User: A serine on a loop of inosine-5'-monophosphate dehydrogenase from Halobacteria forms hydrogen bonds with both the first and third helices of a 73-residue minibinder model.

The target sequence is: MSSIELTPSQQNILQELVNLYRDSESAVKGEEIAERVNRNPGTIRNQMQSLKALQLVEGVPGPKGGYKPTANAYDALQIQDMDHAAEVPLFHNGEEIEEANVAEINLASVHHPQNCRAEVTLQGSLADYDEGDSVTVGPTPLSKLQIVGTLDGKDDTSNKLILTIDDMVAPAEAPEH

The starting binder is: QRLTYAEFSDQYIRILEELAAAGAEGDPDALRRIERRFNRLFEQGDEDDAYRELQEEGQQILAFQYRRAEAAR

Predicted starting complex, target first:
Amino acid sequence: MSSIELTPSQQNILQELVNLYRDSESAVKGEEIAERVNRNPGTIRNQMQSLKALQLVEGVPGPKGGYKPTANAYDALQIQDMDHAAEVPLFHNGEEIEEANVAEINLASVHHPQNCRAEVTLQGSLADYDEGDSVTVGPTPLSKLQIVGTLDGKDDTSNKLILTIDDMVAPAEAPEH
Amino acid sequence: QRLTYAEFSDQYIRILEELAAAGAEGDPDALRRIERRFNRLFEQGDEDDAYRELQEEGQQILAFQYRRAEAAR
């Protein structure tokens, strides 16, 4: 699979181009984009050349010209938005399990004053996890949700760890930045 | 009034920060005000699956903060 990885700056610029183009349905001037993202027009011009090379943007010549997004721009923005679940870290008894694949986090029974639990769906074996183990999951990509839990059970039918929530932080601070 | 990705993410993170503070302080009136901002933010978003998934996660975080606020009383 080919991946188009945009920097945060490129993603912001591309999203703003899409928003402006959607509103006007005409080519968007570089200076309008620069104003919206609070950047110098020269910086925007350079970034647009990079986005053109990635086939995410095309130029429209002439006095009413500017930039417009391509179909690939919409796909690239959606790919960036949808990739966050596969990057959720898992810690077991303080050790990061780099091969863990967290498929889903569900905060079950959060209205119960005594039984606040999280269900963490993994791909792969649950055999190494035992009741009473410390399991920390997250932070998630956008919400920065981090759950510190104690393993209370396993559901092998749906491949879930069932955690008593000891602490939940959203947004959690990323380590280093 | 459409938001850029960066503006949406910024507002979303700010809402989560305020929810955490209101939950810790046990302030349900603050939580209700923040909940209305949360709902308004997602009403302005696109209907793609990524935004829908994020909204569901945010609603679970909101429910947790209501629970935290009730327990703090």

How does the binder sit?

Advisor: That serine is the target's S143, met by binder Y12 and E57. Helix 3 supplies most of the interface, along a largely nonpolar surface. The structures and binding effects here are all computed estimates that only experiments could confirm. Each variant is compared with its parent, the best design so far.

User: Does R67M make this a worse binder?

Advisor: No, it is predicted to bind about the same. The helix 3 arginine hydrogen-bonds to the backbone of target H112 and P113. Methionine gives up those bonds but still lies against target P113 and C116 in a shifted pose, so nonpolar contact may suffice. The parent keeps R67.

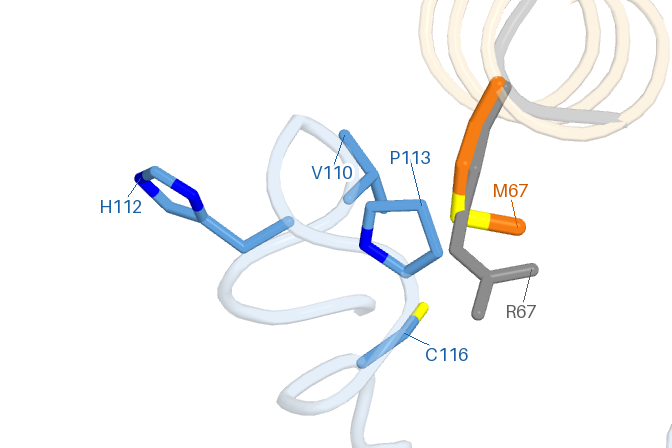
R67M near target V110, H112, P113 and C116, with the old side chain gray, the new one orange and target residues blue. The close-ups each come from a single predicted structure, whose polar contacts are dashed; only those that persist from model to model count as bonds in the text.

User: With Y12N, L54Q and F64L, does the binder attach better?

Advisor: No, it is expected to attach far less well, and has no reliable placement. In the parent, Y12 bonds to target S143, L54 rests on target L142, and F64 covers target C116 and M168. Shrinking both rings and making position 54 polar probably erodes that packing, though no mutation can be singled out.

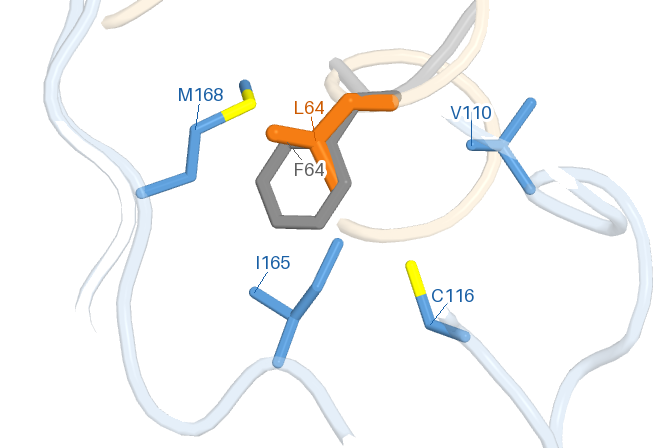
F64L near target V110, C116, I165 and M168.

User: What do L54Q and E57P mean for target engagement?

Advisor: Much weaker predicted engagement, with no clear binding mode. Binder E57 hydrogen-bonds to target T140 and S143. Proline cannot replace those bonds and may distort helix 3, while glutamine is probably a poorer partner for target L142.

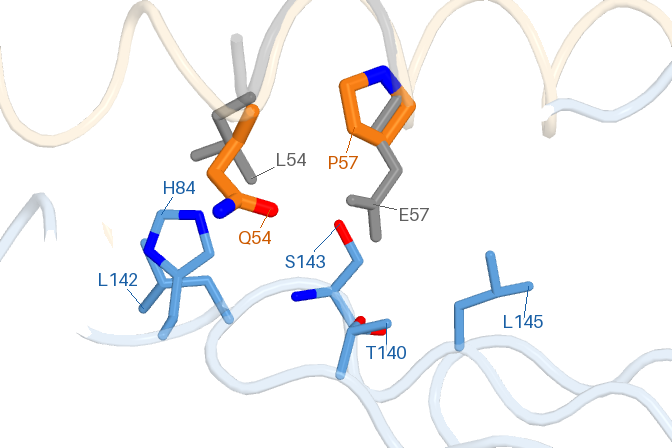
E57P and L54Q near target T140, L142, S143 and L145.

User: Is the A20G variant worse than the parent?

Advisor: Yes, its computed binding is worse, and its placement uncertain. Binder A20 only grazes target A170, so contacts explain little. Glycine may destabilize helix 1.

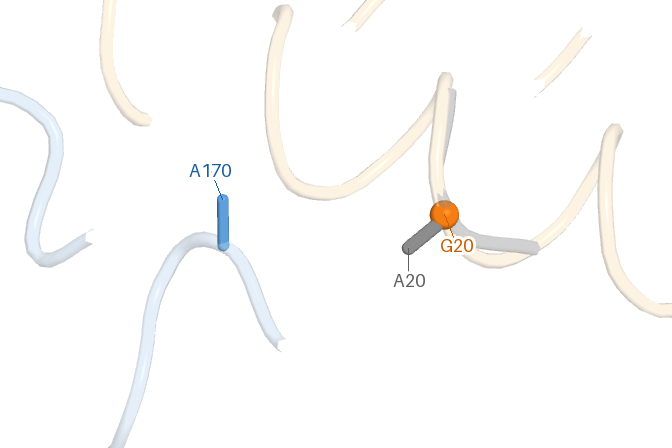
A20G near target A170.

User: Do R2Y, I13N and Q65D improve attachment?

Advisor: No, modelled attachment is far poorer, without a settled pose. Binder R2 lies against target R22, I13 meets target P171 from helix 1, and Q65 skims target M168. Losing the nonpolar contact with proline is one plausible cause among these changes.

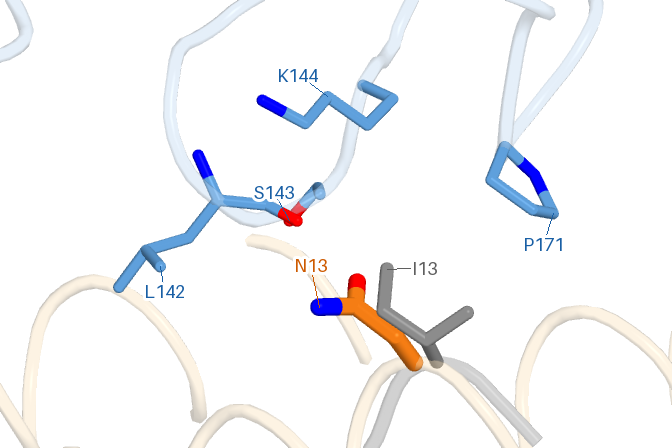
I13N near target L142, S143, K144 and P171.

User: Predict the consequence of R2L alone.

Advisor: Engagement is expected to weaken, and no dependable pose emerges. Removing a positive charge from the binder's opening loop might seem helpful beside target R22, but the two arginines also pack together, which may matter more than their repulsion.

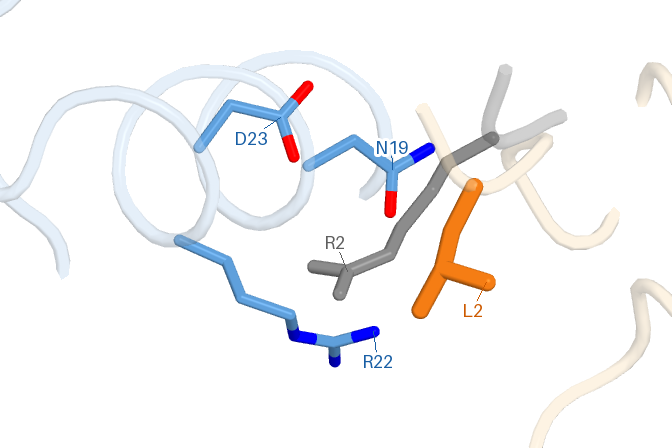
R2L near target N19, R22 and D23.

User: Is binding worse after Y5L, L54M and R67V?

Advisor: Yes, far worse in the prediction, which cannot place the binder with confidence. The mutations alter the side chains touching target Q15, L142 and the region around P113. Since methionine is tolerated at binder position 67, valine may be too short or too unfavorable in a helix, but its effect is not isolated.

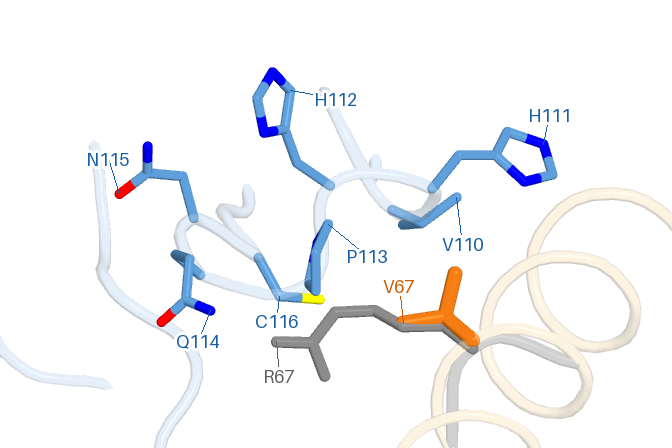
R67V near target V110, H112, P113 and C116.

User: Does the binder attach better with just L54S?

Advisor: No, it is predicted to attach less well, with its position unresolved. Small, polar serine probably cannot replace leucine against target L142, suggesting that this helix 3 position needs nonpolar bulk.

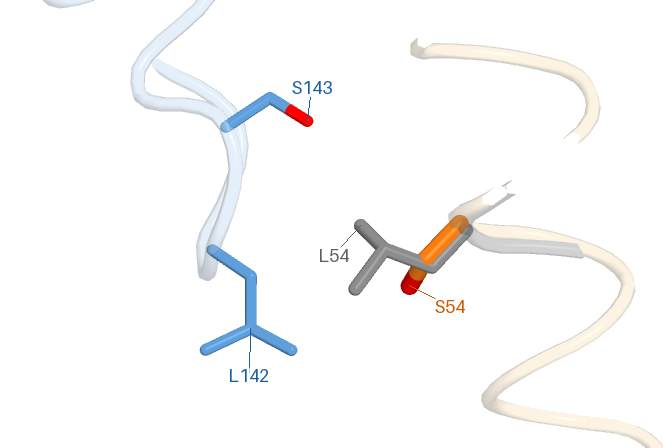
L54S near target L142 and S143.

User: How do T4P, E56Y and I61F affect engagement?

Advisor: Computed engagement is stronger, and this variant becomes the parent. Binder E56 has no stable partner, whereas Y56 lies against target L107 and hydrogen-bonds to its backbone. F61 trades isoleucine's contact with target L145 for M168 and V169, keeping A170. P4 loses a glancing touch on target N19. As the pose shifts, binder Q60 switches its hydrogen bond from target N106 to H111. The new helix 3 rings plausibly bury more surface, but the credit belongs to the set.

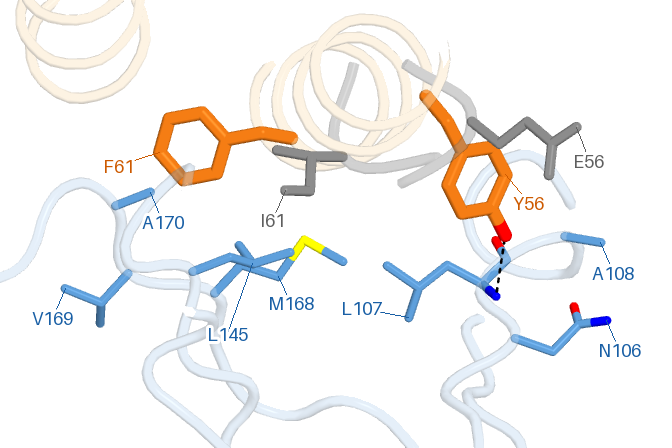
I61F and E56Y near target L107, L145, M168, V169 and A170.

User: Does F64Y bind worse than this new parent?

Advisor: No, predicted binding is about equal. The ring stays on target C116, D167 and M168, leaves I165, and gains no hydrogen bond from its hydroxyl. Either aromatic seems to serve, and F64 stays.

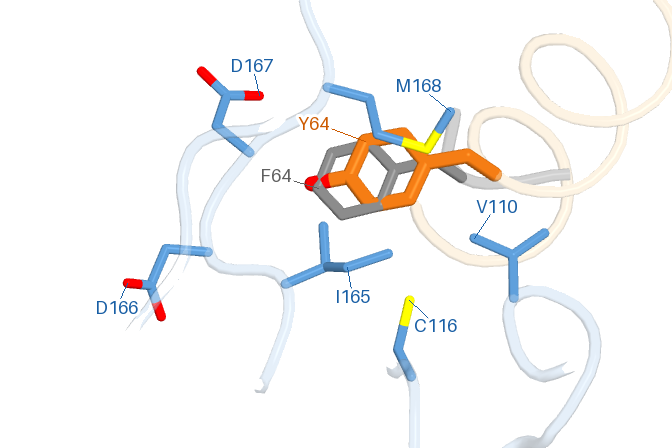
F64Y near target C116, I165, D167 and M168.

User: Is attachment better with P4Y, A6V and E57D?

Advisor: No, it is modelled as poorer. Binder positions 4 and 6 make no lasting contact before or after. Aspartate at 57 keeps the hydrogen bond to target S143 but loses T140, and binder E17 slips off target P171. Glutamate's extra length may be what bridges both hydroxyls, although the other mutations could contribute.

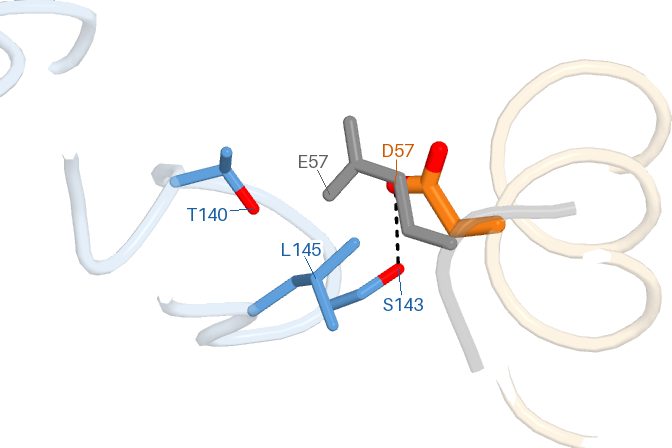
E57D near target T140, S143 and L145.

User: What follows for engagement from D46R?

Advisor: It is predicted to strengthen, so R46 is carried forward. The pose shifts, but neither side chain at this loop position holds a target contact, leaving the gain unexplained. Reversing the charge may suit this acidic target at a distance.

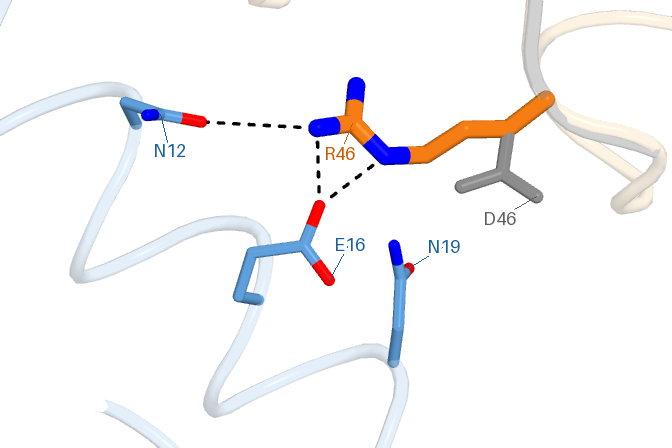
D46R with target N12, E16 and N19.

User: Does adding D49R make binding worse?

Advisor: No, it is computed to stay about level. Neither residue at this helix 3 position touches the target steadily, so extra positive charge apparently does not help everywhere. The parent keeps D49.

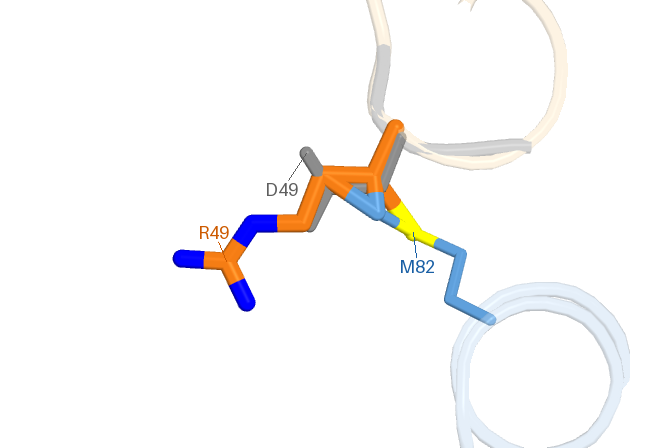
D49R with target M82.

User: Does a variant with Y12R, D48E and E53A attach better?

Advisor: No, its predicted attachment is much worse, with no trustworthy pose. Binder D48 has no stable contact and E53 only brushes target M82. Suspicion therefore falls on losing Y12, which both packs against and bonds to target S143, though no variant changes it alone.

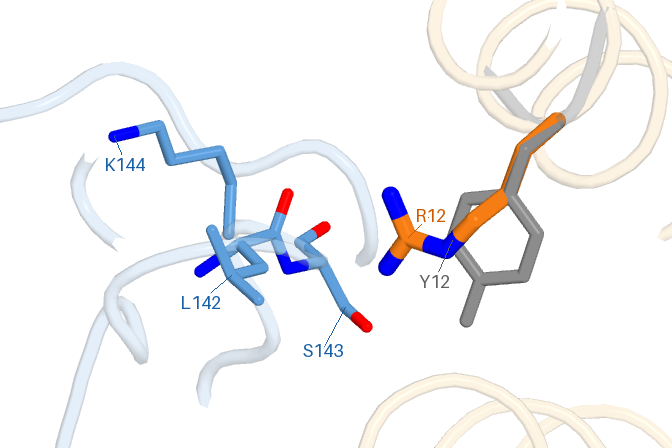
Y12R near target L142, S143 and K144.

User: Predict how Y5F and Q60A change engagement.

Advisor: Stronger engagement is expected, and both mutations join the parent. In helix 1, Y5 hardly reaches target L142, whereas F5 nestles against target D75, Q78, I79 and M82, with a backbone hydrogen bond to D75. A60 retains glutamine's contact with target L107, and binder R67 gains a bond to the backbone of target V110. Dropping the hydroxyl may let the ring settle onto that target helix, but the smaller residue at 60 could also help.

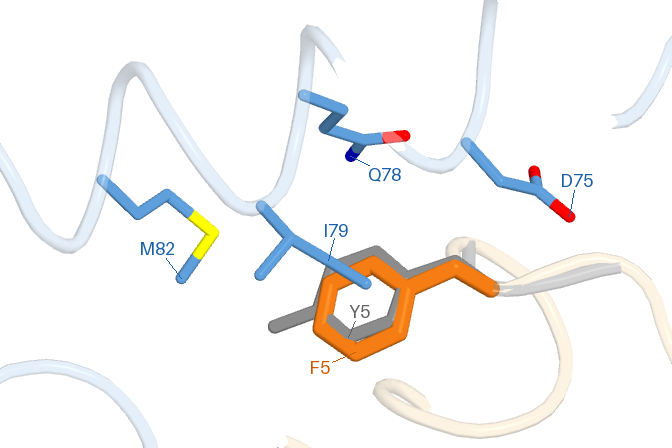
Y5F near target D75, Q78, I79 and M82.

User: Is the binder worse with A50N, E57R and A63S?

Advisor: Yes, it is predicted to bind far worse. N50 gains contact with target M82 and S63 hydrogen-bonds to target H111. R57, however, loses the hydrogen bonds to target T140 and S143 despite still lying against them. That loss likely outweighs the gains, consistent with the other variants that replace E57.

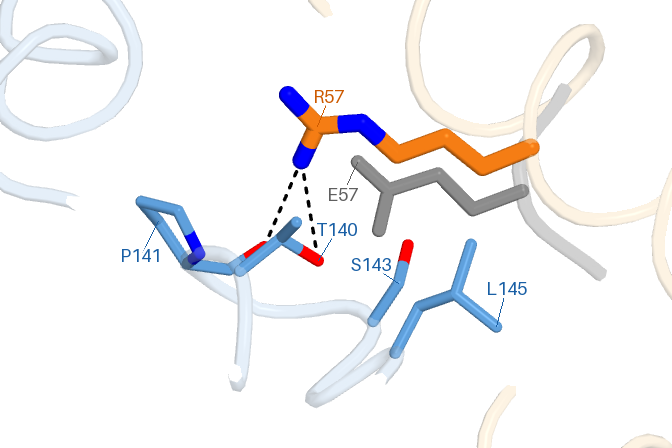
E57R near target T140, P141, S143 and L145.

User: Which design is best overall?

Advisor: The one carrying T4P, Y5F, D46R, E56Y, Q60A and I61F. It is predicted to bind far better than the start, with a confidently modelled interface in which R46 now forms a salt bridge with target D75.

Its sequence is: QRLPFAEFSDQYIRILEELAAAGAEGDPDALRRIERRFNRLFEQGREDDAYRELQYEGQAFLAFQYRRAEAAR

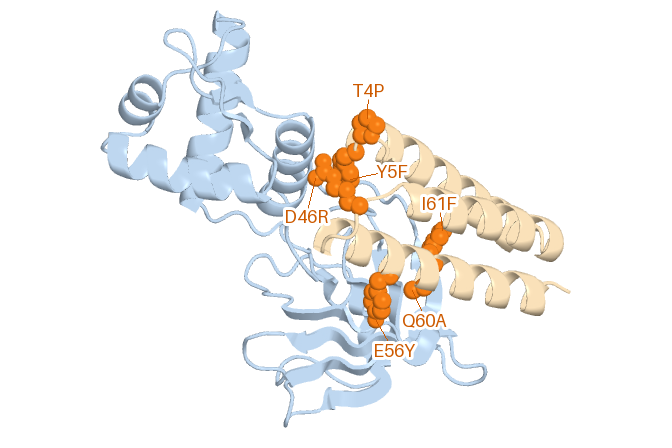
The final complex, with the target pale blue, the binder pale orange and side chains that differ from the start as orange spheres.

User: What does this target want from a binder?

Advisor: The predictions favor a polar anchor surrounded by nonpolar packing. Binder E57 bridges target T140 and S143, Y12 also bonds to that serine, and L54 covers target L142. Aromatic rings extend the interface: F5 on target I79 and M82, Y56 on target L107, F61 on target M168 through A170, and phenylalanine or tyrosine at 64 beside target C116. Much of this evidence comes from combined mutations. Arginine is favored over aspartate at binder position 46, alanine suffices at 60, and either arginine or methionine serves at 67.

The predictions argue against replacing binder E57 or Y12, making positions 13 or 54 polar, putting leucine at 2, or introducing helix-weakening residues such as glycine at 20.